Designing a minibinder against a Bet v I/Major latex protein domain-containing protein

The target is a Bet v I/Major latex protein domain-containing protein from fabids.

Target sequence: MSTPPQSLQPDCSKPLVLDAHNLIPKVIPQVIKSIEIVQGDGGVGSIRQINFAEGSQFKSVKNRIDELNEENYSYKYTYIEGDALADKLESIAFEVQFEPTPEGGSKNKMTSKYHTKADVVLKEEEIKAGNDKTLEIYKILEAYLLQNPDAYV

Starting binder sequence: MKKIIIKKMRFYIKKKKVTNDKGEISNVYEITLEIEYANSEFMELLFYASFLFIAIFFYAIIKELYKDDKQ

Predicted starting complex, target first:
């Protein structure tokens, strides 16, 4: 209902980052079946395997957490391996940055870099369509977290 | 009462060619989504929620990129 007490806000370098592999399959099990930490402790440098739901066109993908900077509200991930990368992509890197604005608001910049294999051309309209779908899914995640403020403690 | 109010949203794609160590030419597509919110009260929640969101971005975009192969 009201803003959570300040002492109850999670330490996201540890519980939320480390617990993401449990949370995401709960929120959207029709897409993500499970997430396994296959190397590391779940923090920076860790490698995670994302297993997609049954019936999915793809089986799995691995990513590496490249950076998590809570002081500057930024992080980076790189998708390094998986059948979804197979014949089109060398890698996909994600960067996210939040910052306060002078007006008392906030700004989120989400950047992804799709590095293709040699001579591969992607259709930009398909990238836009995927982005539109992810915005819809983002709203579902936001609603879940607002209704479940303890999900990442 | 808590709510998340979006003031602006901008989306853009940039493409450039890059050369690998073997002299082969590939493409980098840089996709940027910028969202500006009316207050900063939810910034930490959104920061951490977006951390979870990356796996979903990957799936949605990859599904679109491979839609011709979805047989």
């Amino acid at each position: 209902m009201s803003t959570p007490p300040q002492s109850l806000q999670p330490d996201c370098s540890k519980p939320l980052v480390l617990d993401a592999h449990n949370l995401i399959p709960k929120v959207i099990p029709q897409v993500i079946k499970s997430i396994e930490i296959v190397q590391g402790d779940g923090g920076v440098g860790s490698i995670r395997q994302i297993n997609f739901a049954e019936g999915s066109q793809f089986k799995s993908v691995k990513n590496r957490i490249d950076e998590l900077n809570e002081e500057n509200y930024s992080y980076k991930y790189t998708y390094i391996e998986g059948d979804a990368l197979a014949d089109k992509l060398e890698s996909i890197a994600f960067e996210v940055q939040f910052e306060p604005t002078p007006e008392g608001g906030s700004k989120n910049k989400m950047t992804s870099k799709y590095h293709t294999k040699a001579d591969v051309v992607l259709k930009e309209e398909e990238i836009k369509a995927g982005n539109d779908k992810t915005l819809e899914i983002y709203k579902i995640l936001e609603a879940y977290l607002l209704q479940n403020p303890d999900a990442y403690v | 009462m808590k709510k998340i109010i979006i003031k602006k949203m901008r989306f853009y794609i940039k493409k450039k060619k890059v050369t690998n160590d073997k002299g082969e030419i590939s493409n980098v597509y840089e996709i940027t989504l910028e969202i500006e919110y009316a207050n900063s009260e939810f910034m930490e929640l959104l920061f951490y929620a977006s951390f979870l969101f990356i796996a979903i971005f990957f799936y949605a975009i990859i599904k679109e990129l491979y839609k011709d192969d979805k047989q």

All structures and changes in binding described here are predicted, and none is measured.

The first step makes N27→L and E30→T in the binder's second strand and D69→S in its helix. Together they are expected to leave the complex about as stable as with the starting design, which remains the current lead. L27 keeps the backbone hydrogen bonds to target T116 and trades a hydrogen bond to V120 for packing on V121. T30 still touches target K113 but loses T111, and neither D69 nor S69 makes steady contact.

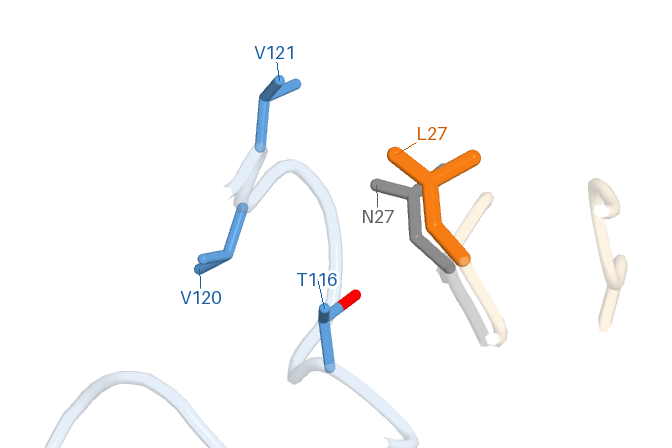
N27→L beside target T116, V120 and V121, with the old side chain gray, the new one orange and target residues blue. In every panel, a dashed line is a polar contact in that particular model; some don't hold up in repeat predictions, and the text doesn't count them.

Following N27→A and Y48→T, the modelled complex is about equally stable, and the lead stays. A27 also keeps the backbone bonds to target T116, suggesting that the main chain matters most here. In the helix, Y48 packs on target L16 and hydrogen-bonds to E70, whereas the shorter T48 touches Y152 instead.

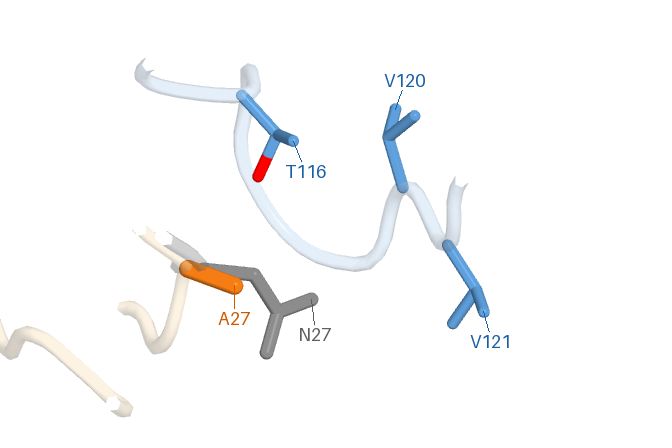
N27→A with target T116, V120 and V121.

The F58→L variant is predicted to engage the target about as strongly as the current lead, and is not kept. This helix position fills a largely hydrophobic pocket. Leucine holds on to target V61, Y79 and I92 while losing F52, A84 and L85, so a smaller nonpolar group seems sufficient.

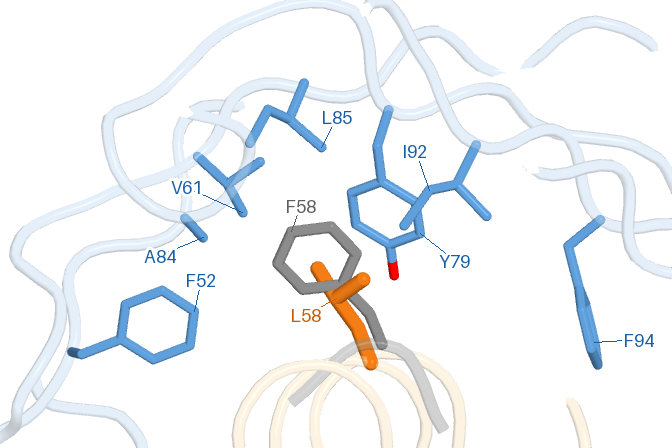
F58→L among target F52, V61, Y79, A84, L85, I92 and F94.

The variant with E30→N and N39→K may well bind about as tightly as the current lead, by prediction, and is set aside. N30 retains target K113 but not T111. In the loop before the helix, K39 loses the hydrogen bond that N39 makes with target S106 and only grazes that region.

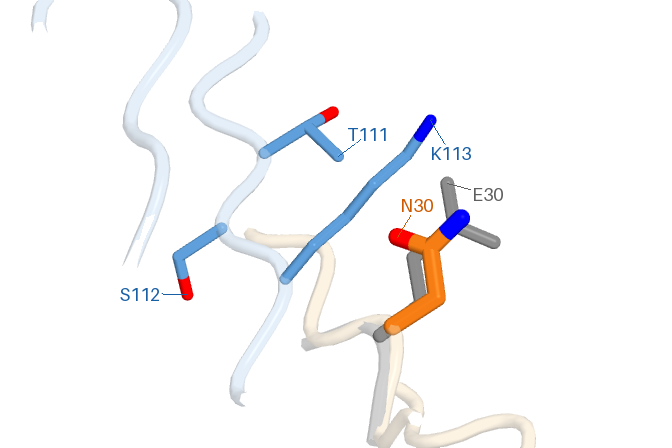
E30→N near target T111, S112 and K113.

E30→H with M43→Y: predicted binding holds steady, and the lead is unchanged. H30 again keeps only target K113. Near the start of the helix, Y43 covers much the same patch as methionine (target Y73, F98, E99 and S106), giving up P100 but hydrogen-bonding to the F98 backbone. The patch appears to accept either large side chain.

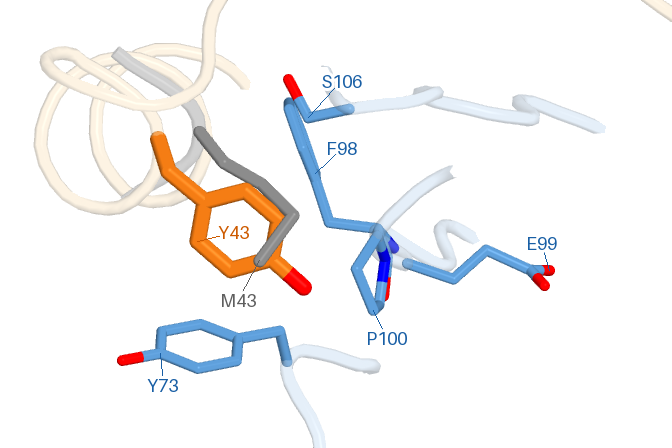
M43→Y against target Y73, F98, E99, P100 and S106.

The F51→E variant shows better predicted binding and becomes the current lead. In the helix, F51 packs on target V17, Y75 and Y77. Glutamate keeps Y77 and the hydrogen bond involving Y75, touches A20 and I24, and forms a salt bridge with target R48. The likely reason for the gain is that this otherwise nonpolar and aromatic site holds a positive charge that phenylalanine cannot neutralize.

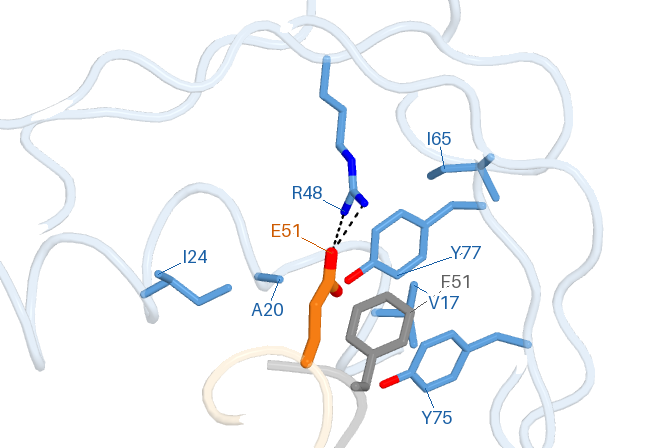
F51→E with target R48, Y75, Y77 and neighboring residues.

The pair E44→P and Y48→A is expected to leave the stability of the complex about unchanged, and is not carried forward. Both helix positions lose most of their contact: P44 only brushes target Y73, and A48 gives up C12, L16 and Y152. That packing seems dispensable.

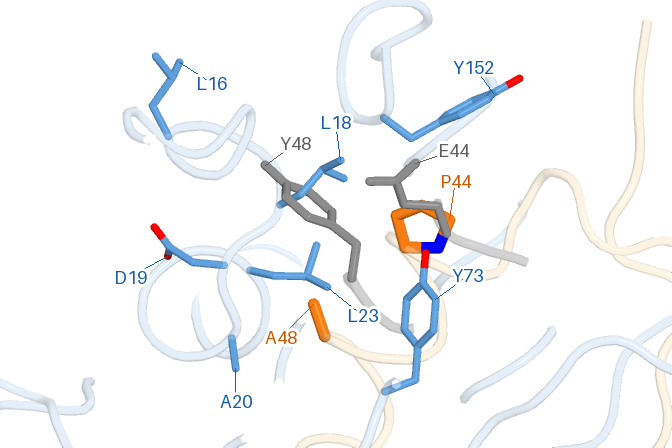
Y48→A and E44→P near target L16, A20, Y73 and Y152.

Following I6→L, N27→A and V28→I, the computed complex is about as stable as before, so the lead stands. Binder loop position 6 hardly reaches the target with either residue. A27 again loses the bond to target V120 but keeps the strand pairing, and I28 lies on target K113 and H115 just as valine does.

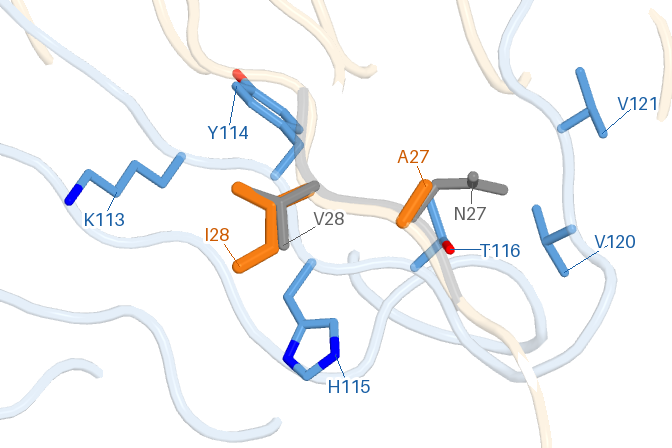
N27→A and V28→I beside target K113 to T116, V120 and V121.

The I62→Y variant is predicted to engage the target less strongly than the current lead, and is dropped. In the helix, tyrosine keeps isoleucine's contact with target F58 and adds A84. Farther away, binder I4 loses target E142 and L146, and binder L33 loses L135. The local contacts do not explain the decline, though the bulky ring may shift how the binder sits.

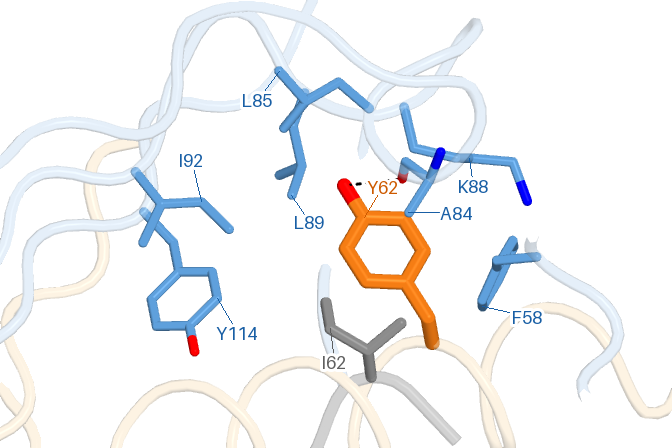
I62→Y among target F58, A84, L85, K88, L89, I92 and Y114.

Taken alone, E34→D may well give the same predicted affinity as the current lead, and it is not adopted. On the second strand, E34 rests against target K109. Aspartate keeps the charge but is shorter and scarcely reaches the lysine, at no evident cost.

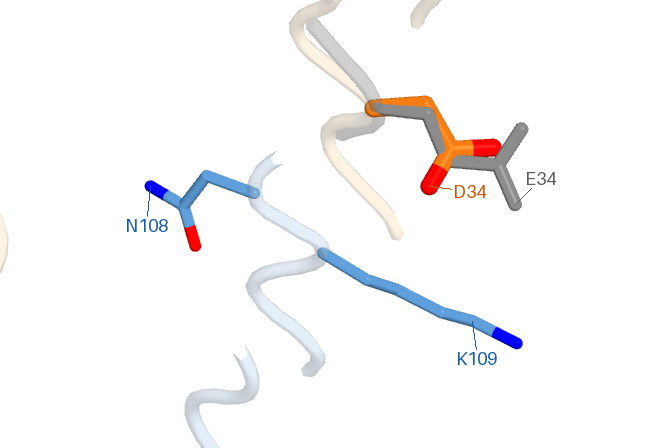
E34→D beside target N108 and K109.

S26→A with I62→V: modelled binding holds steady, and the lead is retained. Strand position 26 only skims target T116 to D119 with either residue. V62 keeps the contact with target F58, consistent with this site suiting a compact side chain better than tyrosine.

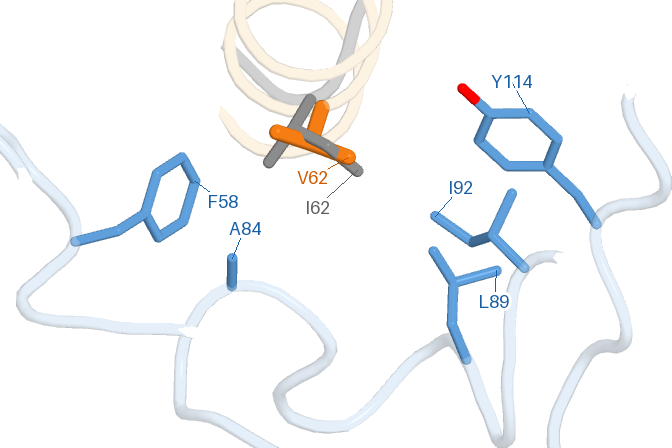
I62→V with target F58, A84, L89, I92 and Y114.

The E64→K variant shows essentially unchanged predicted binding and is not kept. Late in the helix, E64 packs on target E126 and A129 and forms a salt bridge with K133. Lysine keeps the packing and loses the bridge. With both an acid and a base nearby on the target, neither charge may have much advantage.

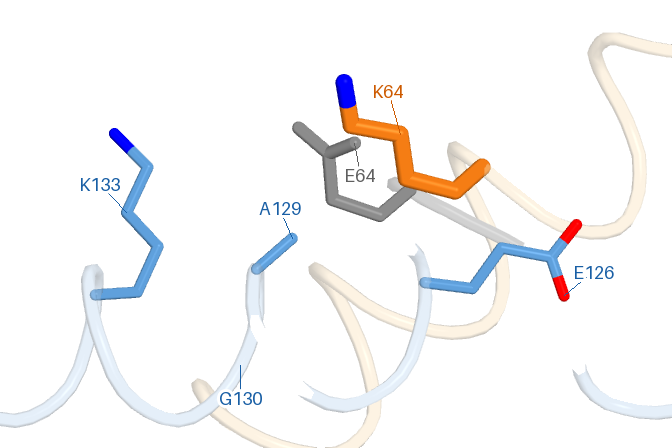
E64→K near target E126, A129, G130 and K133.

Next, L52→I and I54→N together are expected to strengthen the complex, and this variant becomes the current lead. Both lie mid-helix. I52 keeps target I24 and gains L23 while leaving V27, I28 and L141. I54 packs on target Y75, Y77, F94, V96 and M110, whereas asparagine keeps F94 and hydrogen-bonds to Y77. Giving that tyrosine a polar partner may help, but neither mutation is tested alone.

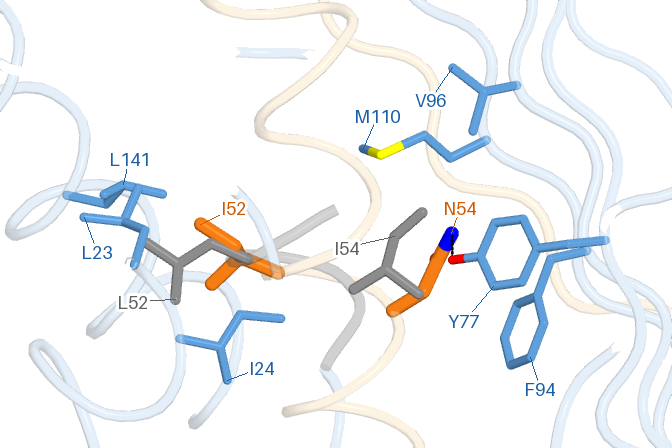
L52→I and I54→N among target L23, I24, Y77, F94, V96, M110 and L141.

Following K15→Q, N39→T and E44→D, the modelled complex is more stable, and all three pass into the current lead. Position 15, in the first strand, has no steady target contact before or after. T39 preserves the loop's hydrogen bond to target S106. At the start of the helix, E44 only grazes target K14 and Y73, while the shorter D44 packs on Y73 and hydrogen-bonds to it. That bond is a plausible contributor, though the gain belongs to the set.

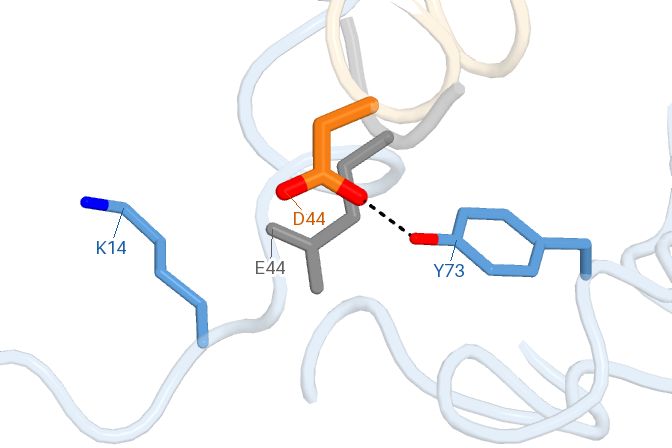
E44→D with target K14 and Y73.

The variant combining E34→F, I35→Q and A55→I is predicted to engage the target about as strongly as the current lead, which stays. On the strand, F34 keeps target K109 but loses the salt bridge to K107, and Q35 swaps packing on M110 for hydrogen bonds to N108 and Y138. In the helix, I55 reaches target I24, I32 and I50, where alanine makes little contact. Gains and losses may cancel.

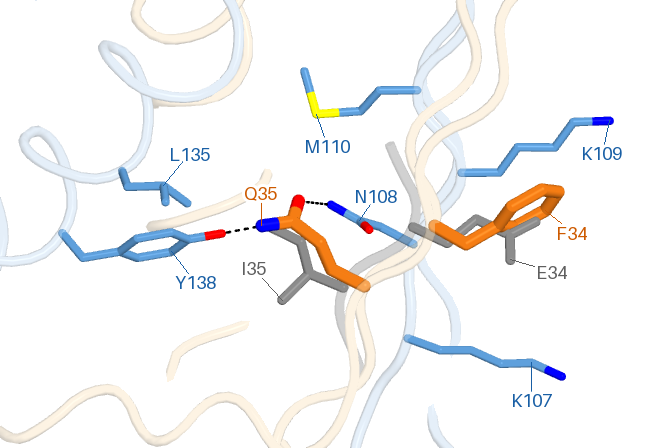
I35→Q and E34→F beside target K107 to M110, L135 and Y138.

Taken together, F58→E, D69→R and K70→P may well lower predicted affinity, and they are discarded. E58 gives up the pocket of target F52, Y79, A84, L85 and I92, touching only F94. At the helix end, R69 exchanges a salt bridge with target K88 for one with D87, and loop position 70 has no steady contact either way. Burying a charge without a partner is the likeliest cost, since leucine is tolerated at 58, but this step does not isolate it.

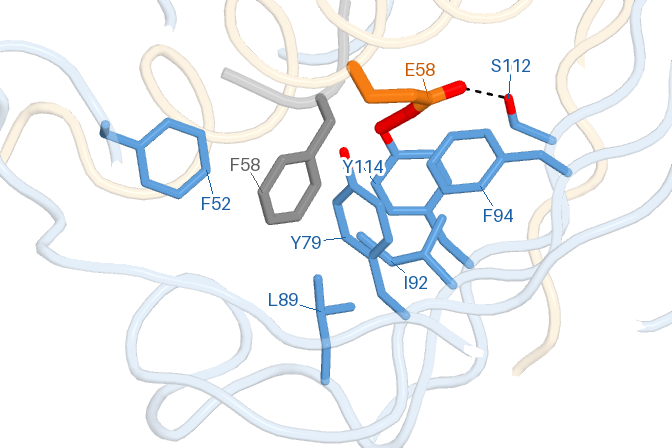
F58→E among target F52, Y79, L89, I92, F94, S112 and Y114.

L33→W: computed binding holds steady, and the lead is unchanged. On the second strand, tryptophan keeps leucine's backbone pairing and packing with target M110 and adds a hydrogen bond to N131. There seems to be room for the ring but little reward for it.

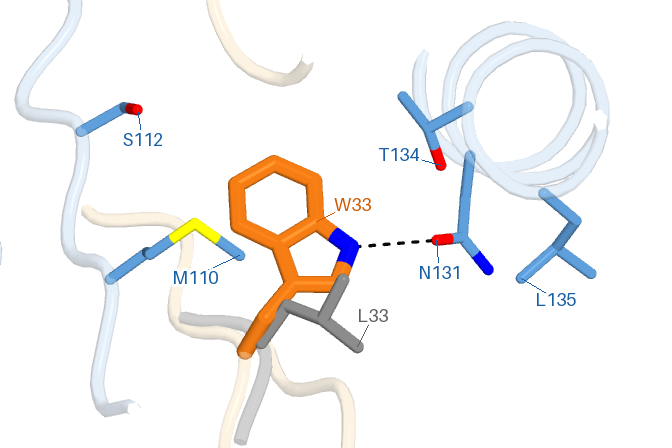
L33→W with target M110, S112, N131, T134 and L135.

The variant carrying E34→A, L46→V and E64→Y shows far poorer predicted binding and is dropped. A34 loses its packing on target K107 and K109 and the K107 salt bridge. In the helix, V46 still touches target F98, but neighboring binder F47 loses L68 and V96. Y64 moves from target E126 to A129, G130 and K133. The lost bridge alone is an unlikely cause, because the F34 variant also lacks it. Valine's shorter reach and weaker helix preference, or tyrosine's bulk, could matter, but the contacts do not single out a cause.

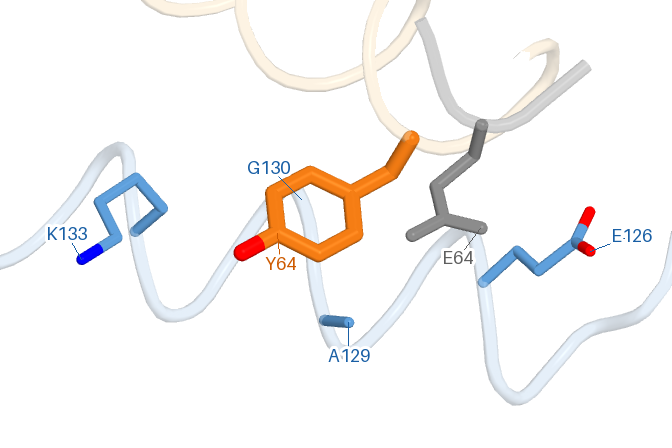
E64→Y near target E126, A129, G130 and K133.

The set I4→L, N27→A and F47→M is expected to leave the complex about as stable as with the current lead, and is not kept. In the binder's N-terminal loop, L4 adds target L146 to its contact with E142. A27 once more keeps its backbone bonds to target T116. In the helix, M47 holds target Y73 and Y75 but loses L68, S74, V96 and F98, with no clear overall penalty.

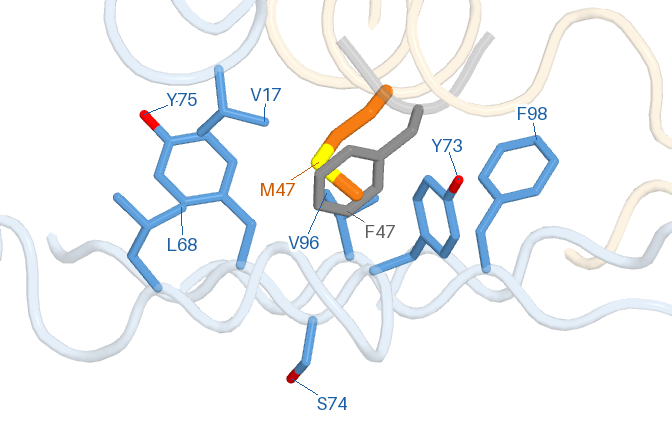
F47→M among target V17, L68, Y73, S74, Y75, V96 and F98.

The best design overall carries K15→Q, N39→T, E44→D, F51→E, L52→I and I54→N. It is predicted to bind far better than the starting design, and its interface is modelled with confidence.

Final binder sequence: MKKIIIKKMRFYIKQKKVTNDKGEISNVYEITLEIEYATSEFMDLLFYASEIFNAIFFYAIIKELYKDDKQ

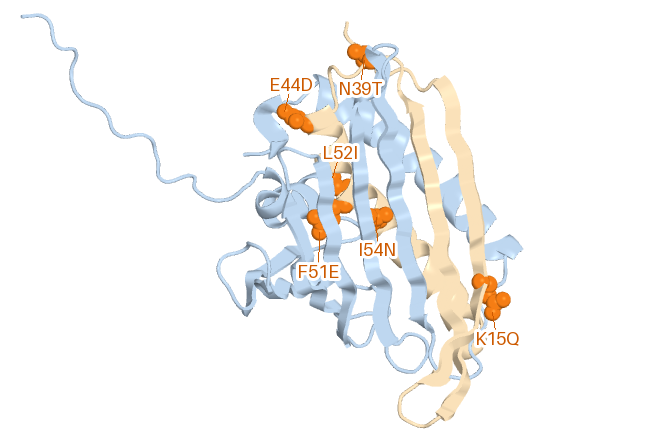
The final complex, with the target pale blue, the binder pale orange and the side chains that differ from the start as orange spheres.

For this target, the predictions favor a binder that pairs a strand with target S106 to T116 and lays a helix into the adjoining hydrophobic cleft. Binder positions 27, 29, 31, 33, 35 and 37 pair through the backbone, and varied side chains appear acceptable at 27, 30 and 33. The helix packs through large nonpolar or aromatic residues at 43, 47, 53, 57 and 58, with a compact aliphatic residue at 62.

The favored polar residues have specific partners. The clearest is glutamate at binder position 51, facing target R48. Asparagine at 54 (to target Y77) and aspartate at 44 (to target Y73) are also favored, each as part of a set, the former with isoleucine at 52 and the latter with Q15 and T39. The predictions argue against tyrosine at 62, probably against a charge at 58, and strongly against combining A34, V46 and Y64.